The binder covered a surface of a bacterial pyruvate:ferredoxin oxidoreductase core domain-containing protein made up of an exposed strand, its neighboring loops and the helices on either side. All structures and binding effects described here came from building and scoring models, and none was measured.

Target sequence: MSPDEYLPYQTGDSLVPPMAIAGEGYHFHVTGLTHDERGYPVMTADAQDKLIRRLVDKIRLNKNDIIKYREFQLEDADIVVCAYGITSRIAQFAVEMARNKGIRAGMLQLITVWPFADDRIRELSQQAKSFIVPEINAGQIVFEVERCAADRAKTVLVPCMGGSVHSPESILTAIREAAR

Starting minibinder, 70 residues: QELRKTASELLNDPELIKEISDRHKEYNPGFDEDEFIQFILDLYERYGDVDMVFYFDEGKPPFFVVILND

Predicted starting complex, target first:
Amino acid sequence: MSPDEYLPYQTGDSLVPPMAIAGEGYHFHVTGLTHDERGYPVMTADAQDKLIRRLVDKIRLNKNDIIKYREFQLEDADIVVCAYGITSRIAQFAVEMARNKGIRAGMLQLITVWPFADDRIRELSQQAKSFIVPEINAGQIVFEVERCAADRAKTVLVPCMGGSVHSPESILTAIREAAR
Amino acid sequence: QELRKTASELLNDPELIKEISDRHKEYNPGFDEDEFIQFILDLYERYGDVDMVFYFDEGKPPFFVVILND
Repeated sequence: MSPDEYLPYQTGDSLVPPMAIAGEGYHFHVTGLTHDERGYPVMTADAQDKLIRRLVDKIRLNKNDIIKYREFQLEDADIVVCAYGITSRIAQFAVEMARNKGIRAGMLQLITVWPFADDRIRELSQQAKSFIVPEINAGQIVFEVERCAADRAKTVLVPCMGGSVHSPESILTAIREAAR
Repeated sequence: QELRKTASELLNDPELIKEISDRHKEYNPGFDEDEFIQFILDLYERYGDVDMVFYFDEGKPPFFVVILND
């Protein structure tokens, strides 16, 4: 398969931001604000820089208001289970079982799956050696986890086919193998 | 109890795919061999020759994992 992820041009310019919405750190034009302050602007280079930083910060906060997740025992985790939906309770149980066996496992429960929690996964990939992603069938978020973790951590899909739900043993086994 | 194969090894071994599928069907009649083959094909197309590890324990439902980045 040709890379469905090849970006025709990573900086696609004004094509960004498609879904991830404008303002994910992208600079944008502030003409109206500067103009309205023309009563002599204190708008030195420093003042304009401060205004731009506020706009960028506000946009990032708006993204964060949409992205919701819960964390379980992630402070010292080197194995991170990333789960959502009906799988989350089973995954939490598997993490507890792993902790009882002395493994530093934790869970990131995605409450809103899209937009994806890119920044949190990237941050966790600095401490974790593996992400375990239990998903039904071919998976959906495992691809986003793998992209964000890149080569800093391994990504392991635990699929569940045939209309059933995961067993805690499948997730626990993936955690134990990743911890070796 | 553990069987490790790459996606390409599985795709070239229909008898093994059938054996794996039959073992899964014992515990989950909804497990479908054609869906399993399509799942392996989708993985191969997206990630190349990934590793798949199958776990079989007597008296317990089988399961497997896919290691994506190696």

Each mutant was built from, and compared with, the reference, meaning the best design so far. All mutations were in the binder.

## Mutant 1: L68Y

L68Y was predicted to destabilize the complex. Binder L68 had nestled against target V142, E146 and T155, sharing a backbone hydrogen bond with T155. Tyrosine kept these contacts and reached target L157, but binder N69 lost its contacts with target A153 and K154. The larger ring may have displaced its neighbors.

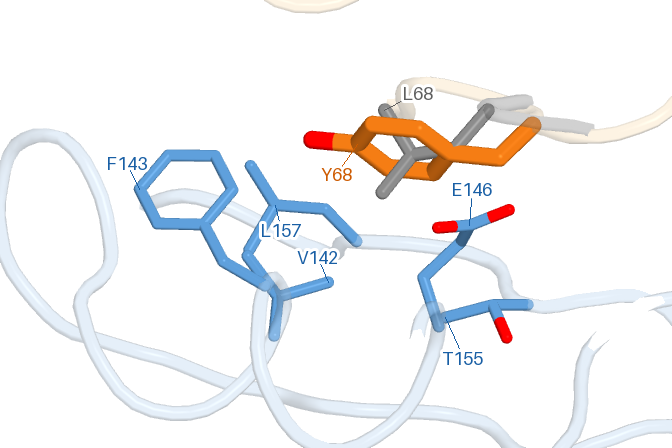
L68Y beside target V142, E146, T155 and L157, with the old side chain gray, the new one orange and target residues blue. Throughout, dashed lines are the polar contacts of just the one model drawn; the text goes by what most predictions agree on, which may be fewer bonds.

## Mutant 2: F39R

Predicted affinity decreased sharply with F39R. Binder F39, on a helix, had covered target N137, A138, P159 and M161, and the mutant could not be placed reliably. This largely nonpolar patch probably offered little to offset burying a charge.

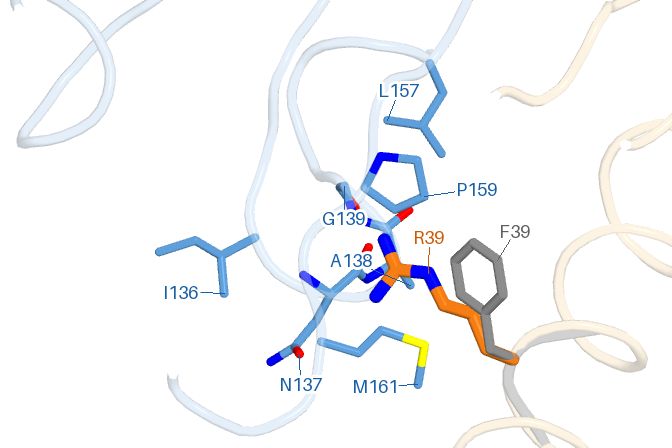
F39R overlaid on the reference pose, near target N137, A138, P159 and M161.

## Mutant 3: E45I+R46K

E45I+R46K was computed to be highly unfavorable. In the binder helix, R46 had lain against target F143, while E45 had no consistent partner. Lysine lacks arginine's flat guanidinium group, which suits aromatic rings, but with both residues changed and no dependable pose, the cause remained open.

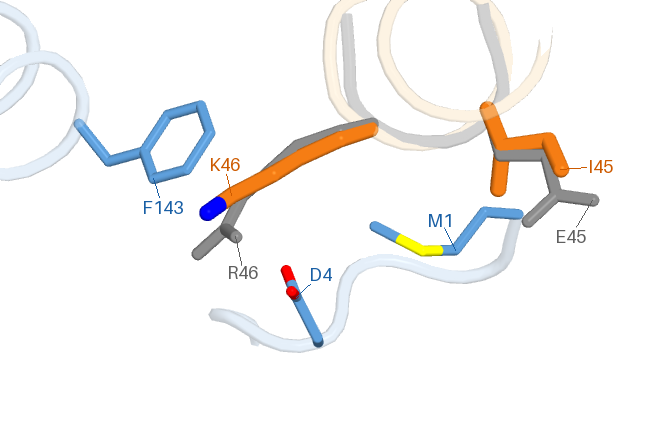
E45I+R46K overlaid on the reference pose, with target M1, D4 and F143.

## Mutant 4: F31V+N69E

F31V+N69E was expected to reduce affinity greatly. Binder N69 had hydrogen-bonded to the target backbone at A150, A153 and T155. Glutamate lost those bonds and brought a negative charge near target E146, a plausible penalty. Binder V31 still touched target M161, but F39 lost target N137 and M161, so either mutation could have contributed.

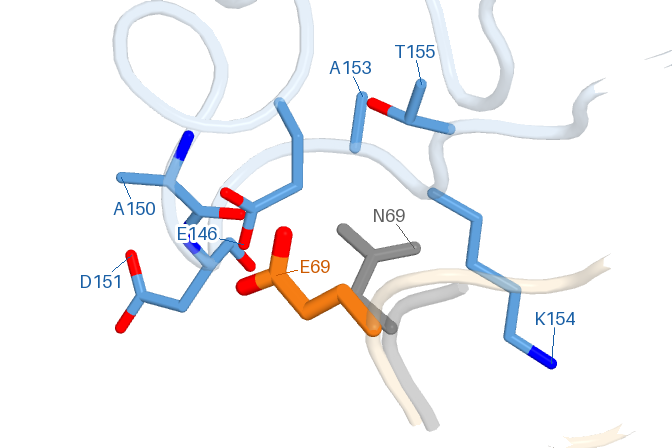
N69E among target E146, A150, A153, K154 and T155.

## Mutant 5: F64L

F64L was inferior by the score. From a binder strand, F64 had spanned target P159 and M161, whereas leucine reached only P159. Binder N28 also lost its hydrogen bonds to target M161 and S164, suggesting that the broad ring helped seat the binder against this loop.

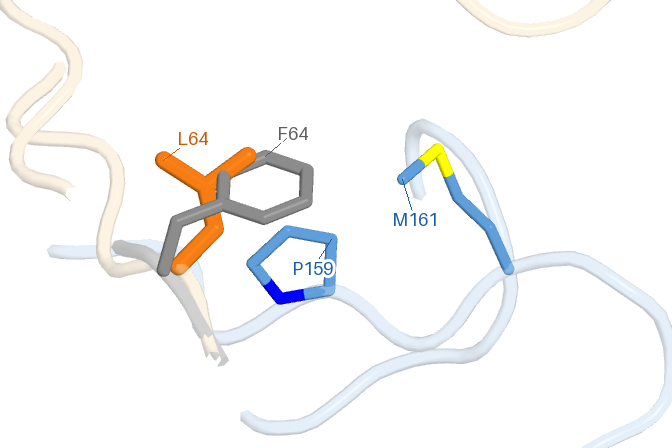
F64L next to target P159 and M161.

## Mutant 6: N28Q+Y47V

N28Q+Y47V was predicted to destabilize the complex severely. Binder N28 had hydrogen-bonded to target M161 and S164, and Y47 had rested on target F143. No credible binding mode emerged. The longer amide may have fitted poorly, or valine may have been too short to replace the aromatic contact.

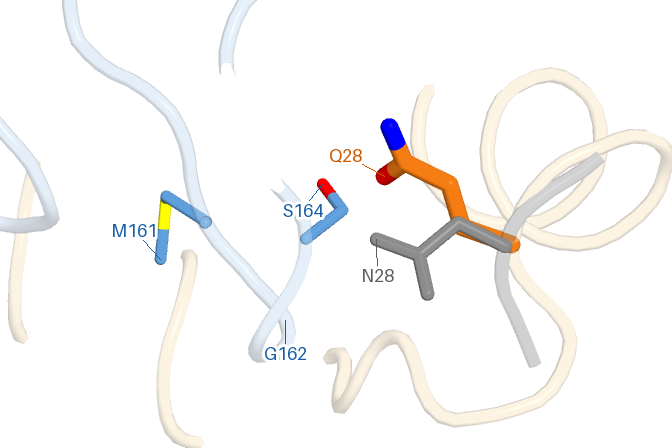
N28Q overlaid on the reference pose, beside target M161, G162 and S164.

## Mutant 7: N28L+D70N

Predicted affinity increased with N28L+D70N, which became the reference. Binder L28 exchanged the asparagine's hydrogen bonds for packing against target G162, while N70 gave up a salt bridge to target K154. These contacts did not readily explain the gain, although exposed polar interactions often contribute little because water competes for them.

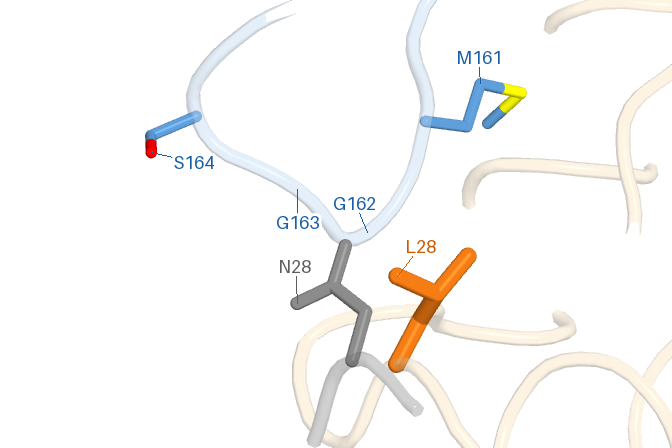
N28L along the target loop from M161 to S164.

## Mutant 8: Y55E+F63D

Y55E+F63D was far inferior by the score. Both binder rings had leaned on a target helix, Y55 at T173 and F63 at E169, S170 and T173. The mutant's placement was uncertain, but lost packing and repulsion from target E169 and E177 were likely liabilities.

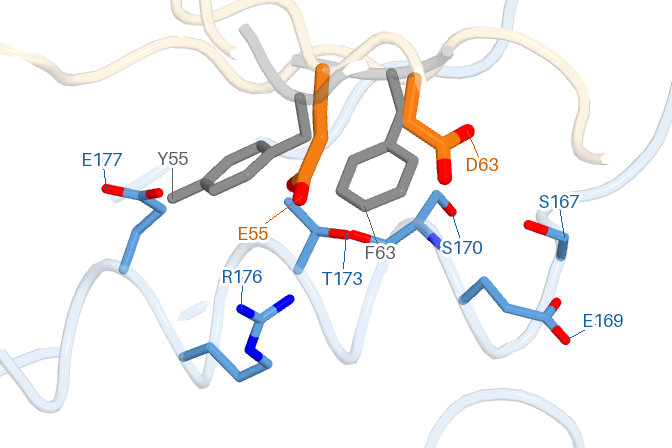
Y55E+F63D with target E169, S170, T173 and E177.

## Mutant 9: L43M

L43M was predicted to stabilize the complex and was carried forward. In the binder helix, L43 had only grazed target L157, whereas methionine packed against both A138 and L157. Its longer, flexible side chain probably filled nonpolar space that branched leucine could not reach.

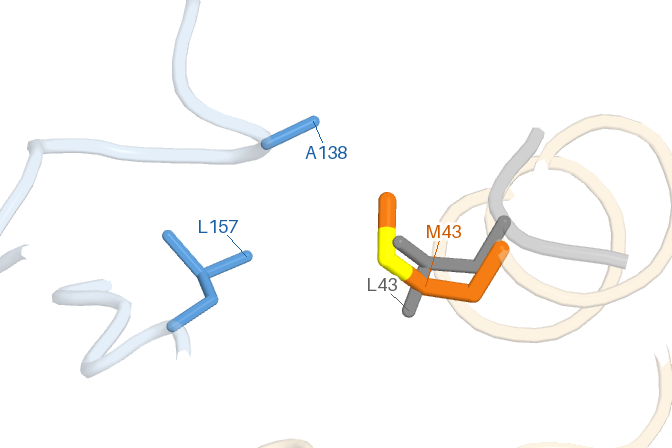
L43M beside target A138 and L157.

## Mutant 10: N69Y+N70D

A large decrease in predicted affinity followed N69Y+N70D. Binder N69 had hydrogen-bonded to the target backbone, and N70 had just brushed target K154. No trustworthy pose was obtained. Since the starting design had accommodated D70, replacing the compact amide at position 69 with a bulky ring was the likelier cause.

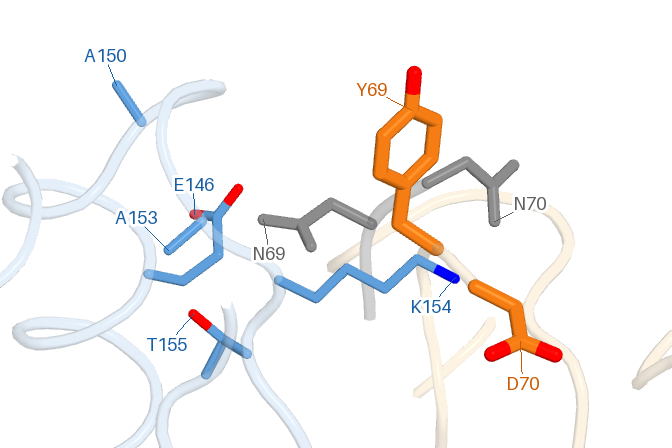
N69Y+N70D overlaid on the reference pose, near target A150, A153, K154 and T155.

## Mutant 11: L28N+V65I

L28N+V65I was expected to enhance affinity and became the reference. On the binder strand, I65 kept valine's contacts with target V156 and V158 and extended to A174 and E177. Binder L28 had by now only skimmed the target, whereas the restored N28 hydrogen-bonded to the backbone of target M161 and G162. Binder R4 also gained a salt bridge to target E177, though near the positive R180. Fuller packing, the polar contacts or both could have been responsible.

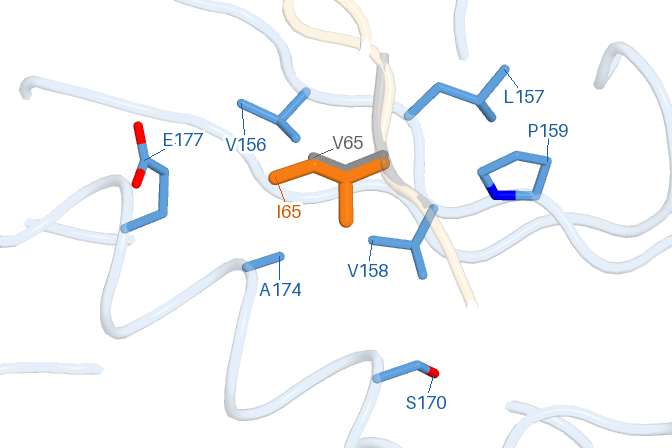
V65I among target V156, V158, A174 and E177.

## Mutant 12: D57K+F63Y

Predicted affinity was essentially unchanged by D57K+F63Y, so the reference stayed. Binder K57 removed a negative charge near target E169 but found no stable partner. Binder Y63 retained the ring's packing and added a hydrogen bond to target T173, which may merely have replaced one to water.

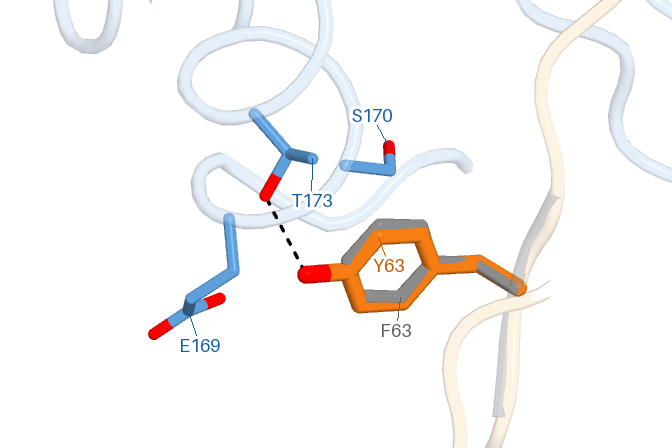
F63Y against target E169, S170 and T173.

## Mutant 13: F39P+Y55R

F39P+Y55R was computed to be strongly unfavorable. Binder F39 had covered the patch around target P159, and Y55 had touched target T173. The mutant had no convincing docked arrangement. Proline removed the ring and probably disturbed the binder helix, although the arginine's share could not be separated.

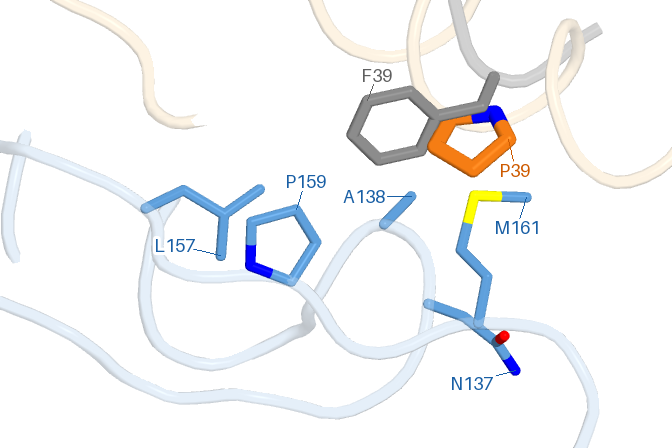
F39P overlaid on the reference pose, with target A138, L157, P159 and M161.

## Mutant 14: K60H+F63H

K60H+F63H was expected to reduce affinity. Binder H60 turned a marginal contact with target E169 into a hydrogen bond, and H63 formed one with target T173. However, position 63 stopped packing against E169, and binder M43 lost target A138. The new bonds apparently did not repay the lost packing.

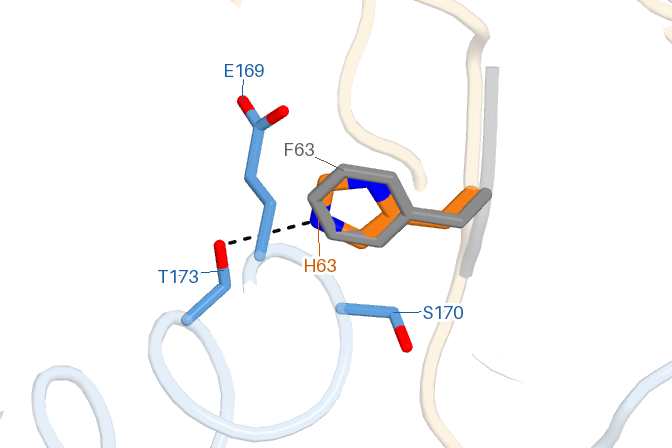
F63H beside target E169, S170 and T173.

## Mutant 15: D57I+L68G

With D57I+L68G, predicted affinity decreased steeply. Binder I57 removed the charge near target E169 without forming a lasting contact. The binder shifted, G68 made its backbone hydrogen bond with target I111 instead of T155, and binder R46 left target F143. Losing leucine's packing and gaining glycine's flexibility may have unseated the tail.

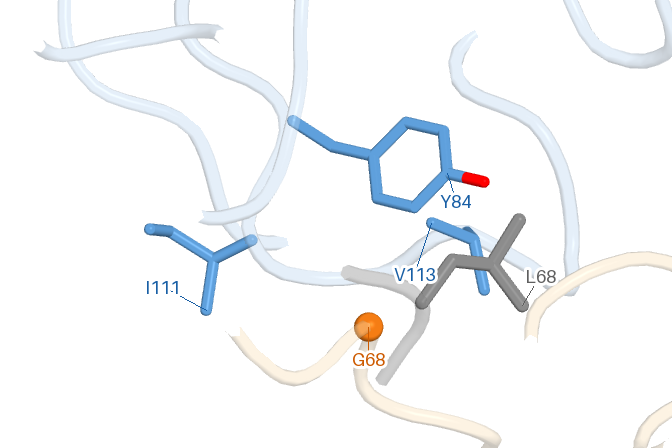
L68G near target Y84, I111 and V113, with the reference binder overlaid on the new pose.

## The resulting design

Mutant 11 was the best overall, far superior to the start by the score and with a confidently modelled interface. It carried L43M+V65I+D70N, position 28 having returned to asparagine.

Final sequence: QELRKTASELLNDPELIKEISDRHKEYNPGFDEDEFIQFILDMYERYGDVDMVFYFDEGKPPFFIVILNN

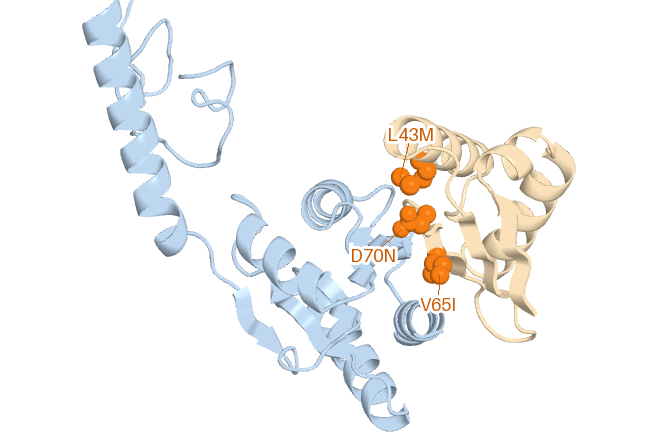
The final complex, with the target pale blue, the binder pale orange and side chains that differ from the start as orange spheres.

The predictions favored a binder that paired its backbone with target L157 and T155, through V66 and L68, and surrounded that strand with nonpolar side chains. Binder F39 and F64 covered target P159 and M161, methionine at position 43 reached further than leucine, and leucine at 68 scored above tyrosine.

Evidence from paired mutations was less direct. On the binder, it favored isoleucine at 65, asparagine at 69, phenylalanine or tyrosine at 63, retention of Y55, and R46 and Y47 against target F143. Preferences at binder positions 28 and 70 remained unresolved. The predictions argued against charge or proline at 39, glycine at 68, acidic groups near the target's glutamates, and trading close packing for extra hydrogen bonds.